# Annotated walk-through: a three-helix minibinder on ribosomal protein uS5

The target is the bacterial small ribosomal subunit protein uS5, possibly one domain of it. The binder is a 63-residue minibinder. All structures here are computed models, and computation, not experiment, also judged whether each change strengthened, weakened or preserved binding.

Target sequence: MMRKNFENEKSSFREELLQIKRVSKKTKGGNSISFTALMIVGDSNMGVGIGKGRALDVKSAIKKAVVIARKNIVKIELTEGTIPHEVSAKFKSVKVLLRPAPKGAGIIAGGAVRPIAEIVGIKNLSAKIIGSSNKEVCANATLMALKKLVSVDKLKGKAK

Starting binder sequence: SDDEIDFKLAKRIQKLLEKQYENGGNEKIVRLLYRALKILLEDDYDEEDRKEIIKILKKVEKQ

In the starting model, binder helix 1 lies along a target strand running from R14 to R22 and reaches a target helix that includes V58, I62 and K63. Binder F7 sits among the target's I20, K21, R22, F35 and V58, with binder A10 beside I20. Binder Q14 and K11 hydrogen-bond to the backbone of target I20. Charge pairs flank this region: binder E4 with target R22, and binder E18 with target K135. Binder Y21 meets target E16, R114, P115 and E118. From helix 2 and the loop after it, binder L41 covers target I62 and K63, while D43 pairs with K63.

Each trial altered the reference, meaning the best design so far. Every edited position belongs to the binder.

## Trial 1: E42M

Trial 1 made the change E42M, in the loop after helix 2. Predicted affinity was essentially unchanged, so the reference stayed as it was. E42 had used its backbone to hydrogen-bond to target K59, and M42 did the same. Because that bond does not involve the side chain, the swap probably had little to disturb.

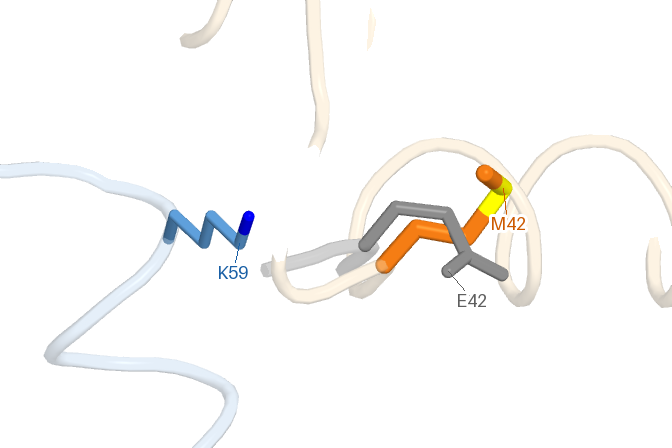
Close-up of E42M with target K59; the old side chain is gray, the new one orange and the target blue. Throughout, dashed lines are the polar contacts of just the one model drawn; the text goes by what most predictions agree on, which may be fewer bonds.

## Trial 2: D3N

Trial 2 made the change D3N, near the start of helix 1. The variant was predicted to bind better, and N3 was carried forward. Both side chains lay against target F35 and D57, but N3 also hydrogen-bonded to the backbone of target L56. Removing a negative charge beside the acidic D57 may have helped.

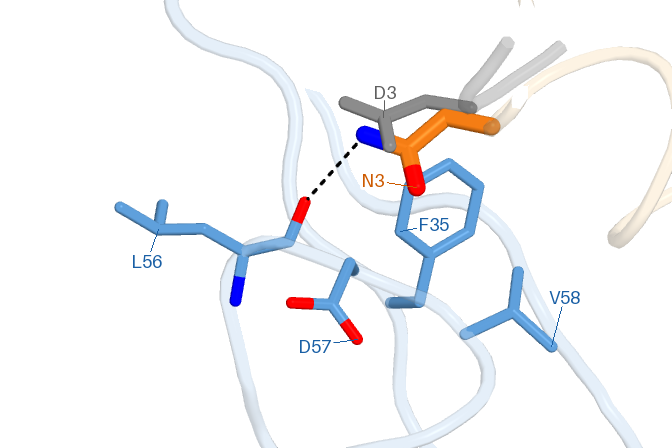
Close-up of D3N with target F35, L56, D57 and V58.

## Trial 3: K38R

Trial 3 made the change K38R, on helix 2. It ranked level with the reference, which was kept. K38 had only grazed target S11, and R38 made no lasting contact with the target. With the positive charge preserved and so little contact at stake, a neutral result is unsurprising.

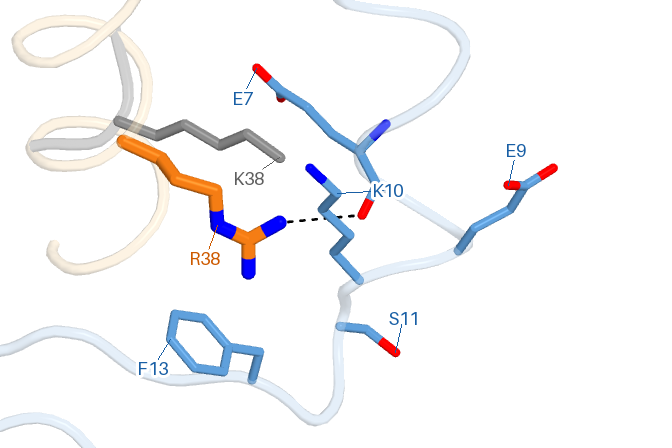
Close-up of K38R with target E7, E9, K10, S11 and F13.

## Trial 4: D6Y

Trial 4 made the change D6Y, on helix 1. The modelled interface deteriorated, and the change was dropped. Y6 kept D6's contact with target V58 and added K59, yet the neighboring binder residue A10 lost its contact with target I20. The bulky ring may have cost more in the fit around it than it gained.

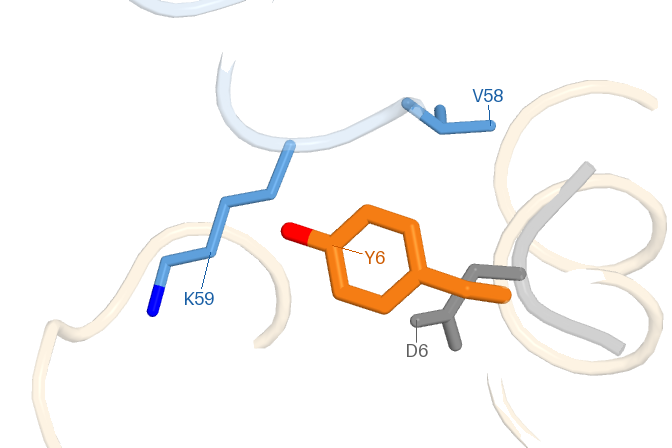
Close-up of D6Y with target V58 and K59.

## Trial 5: F7S

Trial 5 made the change F7S, on the target-facing side of helix 1. Predicted affinity fell sharply, and the reference stood. F7 had touched target I20, K21, R22, F35 and V58; the variant could not be placed reliably on the target. Serine is small and polar, so it probably could not replace the large hydrophobic surface that the ring buried.

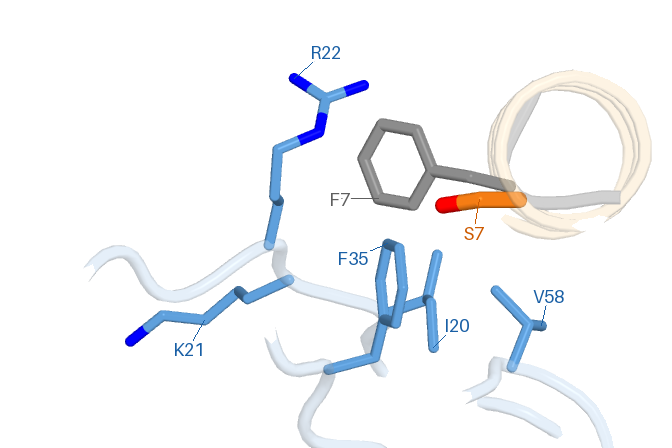
Close-up of F7S, laid onto the earlier design's pose, with target I20, K21, R22, F35 and V58.

## Trial 6: K11L and D44Q

Trial 6 combined K11L, on helix 1, with D44Q, in the loop after helix 2. The pair left predicted binding about where it was, and neither change was kept. L11 still touched target I20 but lost K11's hydrogen bond to that residue's backbone. D44 gave up a salt bridge with target R3, leaving Q44 only lightly against K59. Since the changes came together, a small gain from one could hide a small loss from the other.

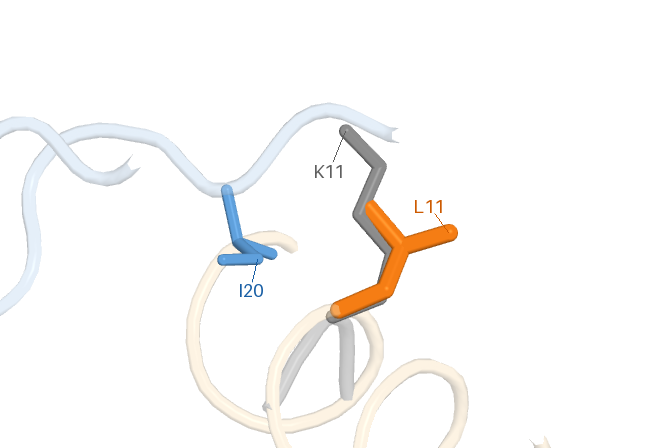
Close-up of K11L with target I20.

## Trial 7: A10S and L17E

Trial 7 combined A10S and L17E, both on helix 1. The variant ranked on a par with the reference, which was retained. S10 still touched target I20, as expected of a side chain only slightly larger than alanine. E17 sat near target E16, a like charge, but hydrogen-bonded to the backbone of target L17. Binder L37 also gained contact with target E15. The separate effects cannot be untangled.

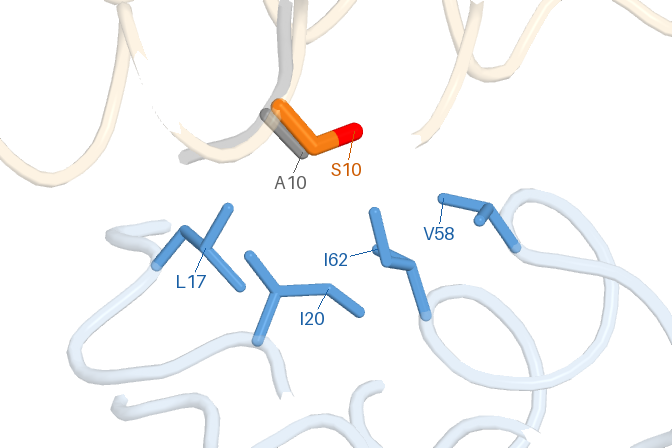
Close-up of A10S with target L17, I20, V58 and I62.

## Trial 8: F7K and L41K

Trial 8 combined F7K, on helix 1, with L41K, on helix 2. The variant was predicted to bind far worse, so both changes were dropped. Neither lysine had a trustworthy position in the model. F7 had filled the site around target I20, F35 and V58, while L41 had touched I62. Putting charge in place of two hydrophobic side chains plausibly hurt, but this trial cannot divide the loss between them.

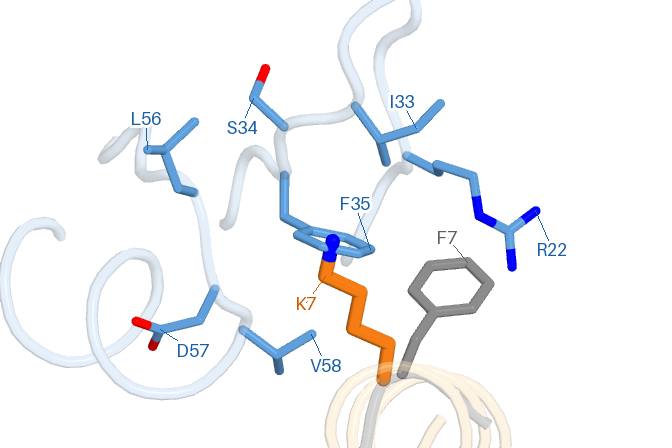
Close-up of F7K, laid onto the earlier design's pose, with target R22, I33, S34, F35, L56, D57 and V58.

## Trial 9: L17V

Trial 9 made the change L17V, on helix 1. It ranked higher than the reference, and V17 was carried forward. V17 touched target E16 less than L17 had. Elsewhere on the binder, L37 reached target I62, K38 formed a salt bridge with E15, and L41 met K59, while Y21 lost its backbone hydrogen bond to R114. A smaller side chain may have let the helices settle differently, though the contacts do not prove it.

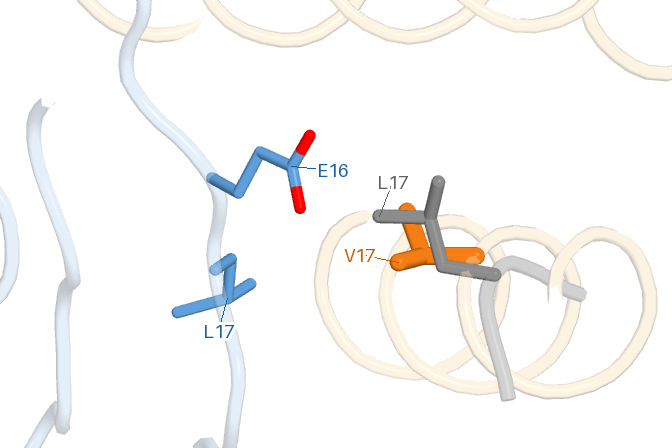
Close-up of L17V with target E16 and L17.

## Trial 10: A10H and D46F

Trial 10 combined A10H, on helix 1, with D46F, in a loop. The modelled interface deteriorated severely, and the reference was kept. A10 had rested against target I20, whereas D46 had no lasting target contact. Neither new side chain could be placed with confidence. Histidine's bulk at the close-fitting position 10 is a plausible cause, but D46F was never tested alone.

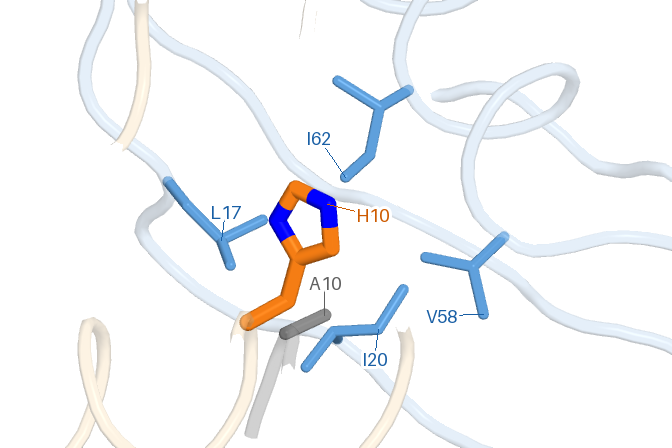
Close-up of A10H with target L17, I20, V58 and I62.

## Trial 11: I39L

Trial 11 made the change I39L, on helix 2. Predicted affinity held steady, and I39 stayed in the reference. I39 had only brushed target K4, and L39 had no lasting contact. Binder L37 and L41 also lost their contacts with target I62 and K59. The similar size and hydrophobicity of the two side chains fit a neutral result, although those losses might have suggested a penalty.

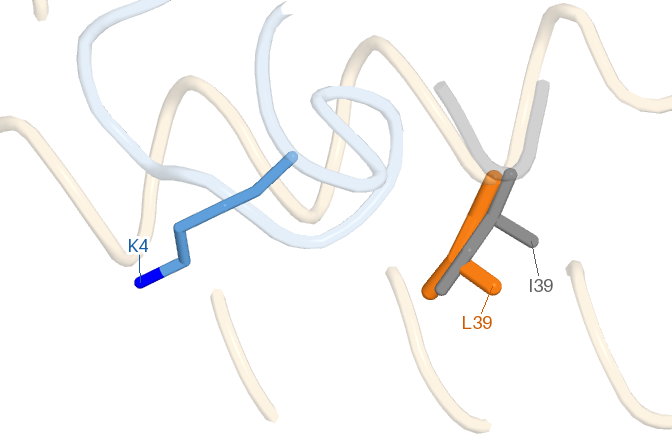
Close-up of I39L with target K4.

## Trial 12: K38R and I39L

Trial 12 combined K38R and I39L, neighbors on helix 2. Together they made no clear difference to predicted binding, and neither was adopted. K38 had paired with target E15 while sitting near the like-charged R70; R38 instead lay against F6, which L39 grazed. Binder Y21 regained its backbone hydrogen bond to target R114, but L41 lost K59. These gains and losses may have roughly cancelled.

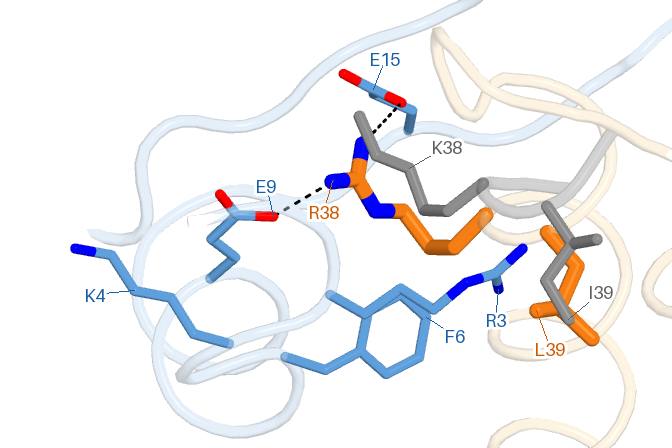
Close-up of K38R and I39L with target R3, K4, F6, E9 and E15.

## Trial 13: K38Q

Trial 13 made the change K38Q, on helix 2. The variant ranked about equal to the reference, so K38 remained. Q38 replaced the salt bridge to target E15 with a hydrogen bond. Binder D6 and Y21 gained contacts with target V58 and R114, while L41 lost K59. A polar link to E15 survived without the charge, which may explain the tie.

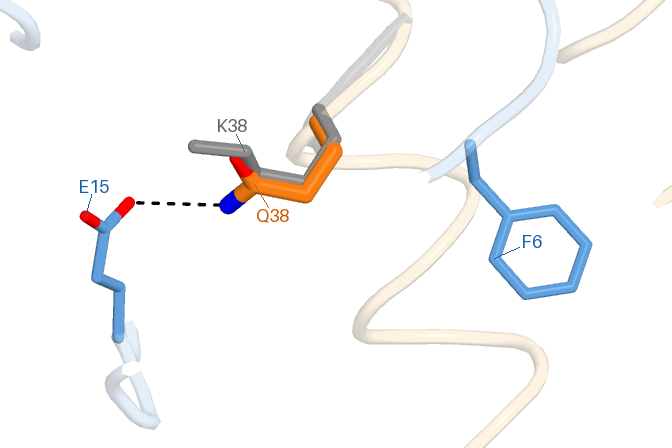
Close-up of K38Q with target F6 and E15.

## Trial 14: G25P and Y34R

Trial 14 combined G25P, in the loop between helices 1 and 2, with Y34R, on helix 2. The pair was predicted to bind better, and both were carried forward. P25 lightly touched target R114 and E118. Y34 had hydrogen-bonded to the backbone of target F13; R34 instead formed a salt bridge with E16, despite lying near the positive R14. That charge pairing may have contributed, but the trial does not show which change mattered.

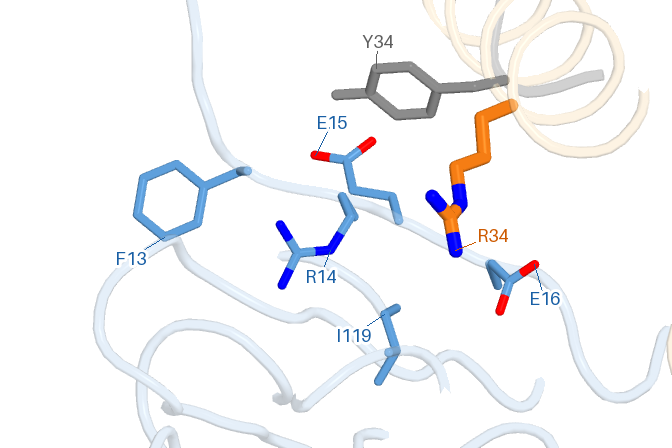
Close-up of Y34R with target F13, R14, E15, E16 and I119.

## Trial 15: K38R

Trial 15 made the change K38R, on helix 2, in the updated reference. Predicted affinity was again much the same, and the change was not kept. K38 had formed a salt bridge with target E15 near the like-charged R70; R38 only skimmed E15. The binding prediction apparently depended little on that salt bridge.

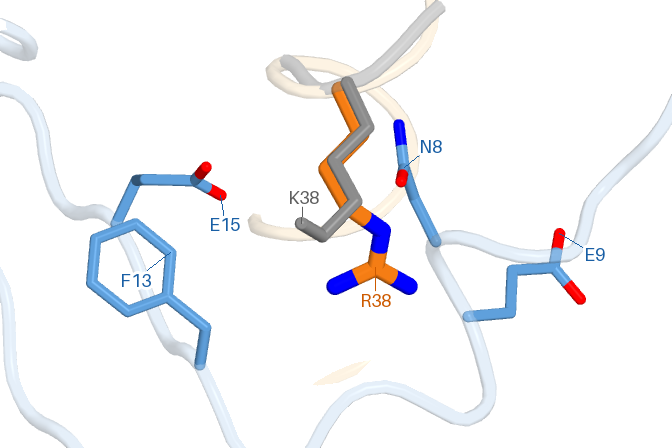
Close-up of K38R with target N8, E9, F13 and E15.

## Trial 16: D6A, V30M and K38R

Trial 16 combined D6A, on helix 1, with V30M and K38R, on helix 2. The modelled interface improved, and all three changes entered the reference. A6 kept the contact with target V58, M30 lay more fully against E16, and R38 only grazed E9. K38R alone had been neutral in this same background, so the gain probably came from D6A, V30M or the combination. Methionine's longer side chain offers one plausible reason.

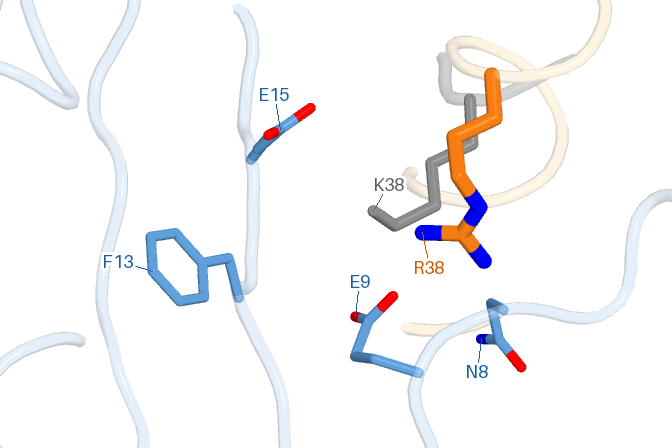
Close-up of K38R with target N8, E9, F13 and E15.

## Trial 17: A10V

Trial 17 made the change A10V, on helix 1. The variant ranked lower than the reference, and A10 was retained. V10 touched target L17, I20, V58 and I62, more than A10 had. Yet binder M30 and R34 lost contacts with target E16, and L37 lost I62. The larger side chain may have disturbed the fit of helix 2, outweighing its own added contacts.

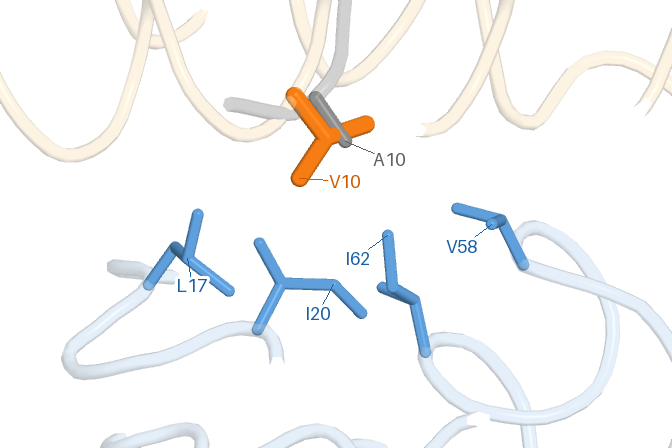
Close-up of A10V with target L17, I20, V58 and I62.

## Trial 18: S1D

Trial 18 made the change S1D, at the binder's first residue. It brought no clear change in predicted binding, and S1 stayed. Neither side chain had a lasting target contact, which fits the result. Binder I39 and E42 lost contacts with target F6, without an evident penalty.

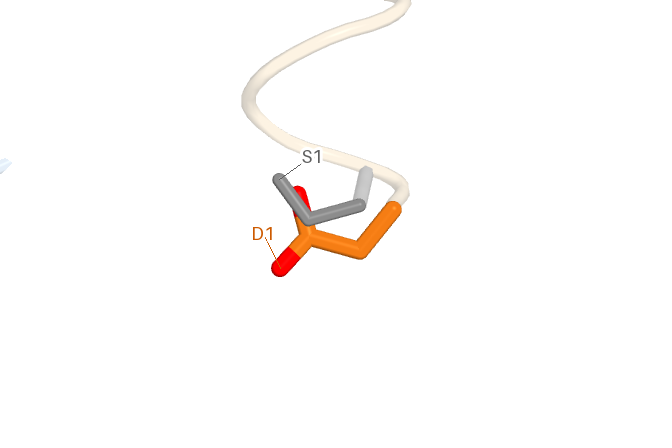
Close-up of S1D, where no target residue is close enough to be drawn.

## The final design

The best design was the reference set in trial 16, carrying D3N, D6A, L17V, G25P, V30M, Y34R and K38R. It was predicted to bind far better than the starting design.

Final binder sequence: SDNEIAFKLAKRIQKLVEKQYENGPNEKIMRLLRRALRILLEDDYDEEDRKEIIKILKKVEKQ

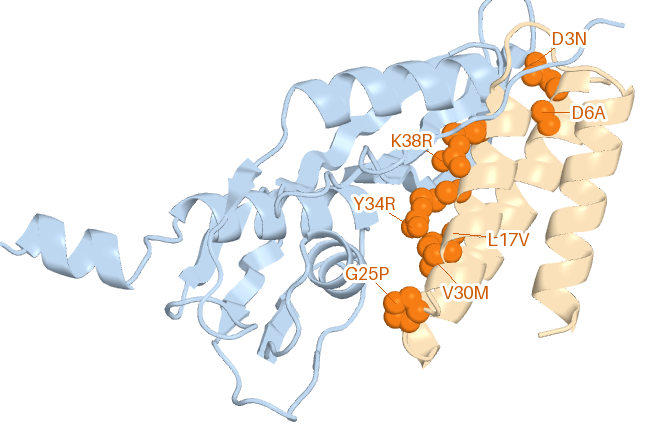
The whole final complex, with the target pale blue, the binder pale orange and the side chains that differ from the start shown as orange spheres.

## What this target wants from a binder

The predictions favor a large aromatic side chain at binder position 7, against target I20, F35 and V58. Serine alone there was strongly unfavorable, and lysine failed alongside L41K. Beside it, position 10 favors a small residue: valine was worse, and histidine appeared in a failed pair, while serine was tolerated alongside L17E.

At position 3, the predictions favor neutral asparagine over aspartate near target D57. Position 6 sits by V58, where tyrosine was unfavorable; alanine belonged to a successful combination but was not tested alone. Position 17 favors valine over leucine, for reasons the contacts leave open.

Around target E16, the final model places Y21, M30 and R34. A positive charge at 34 and a longer hydrophobic side chain at 30 suit that surface, but both arrived with other changes. Position 38 is permissive: lysine, arginine and glutamine ranked alike, so it is a poor place to seek large gains.

The final model also keeps acidic binder residues opposite basic target ones: E4 with R22, E18 with K135, and D43 with K63. These pairs look sensible but were not tested. Above all, the predictions favor protecting the hydrophobic center and avoiding added bulk where helix 1 sits close, even when that bulk brings more contacts.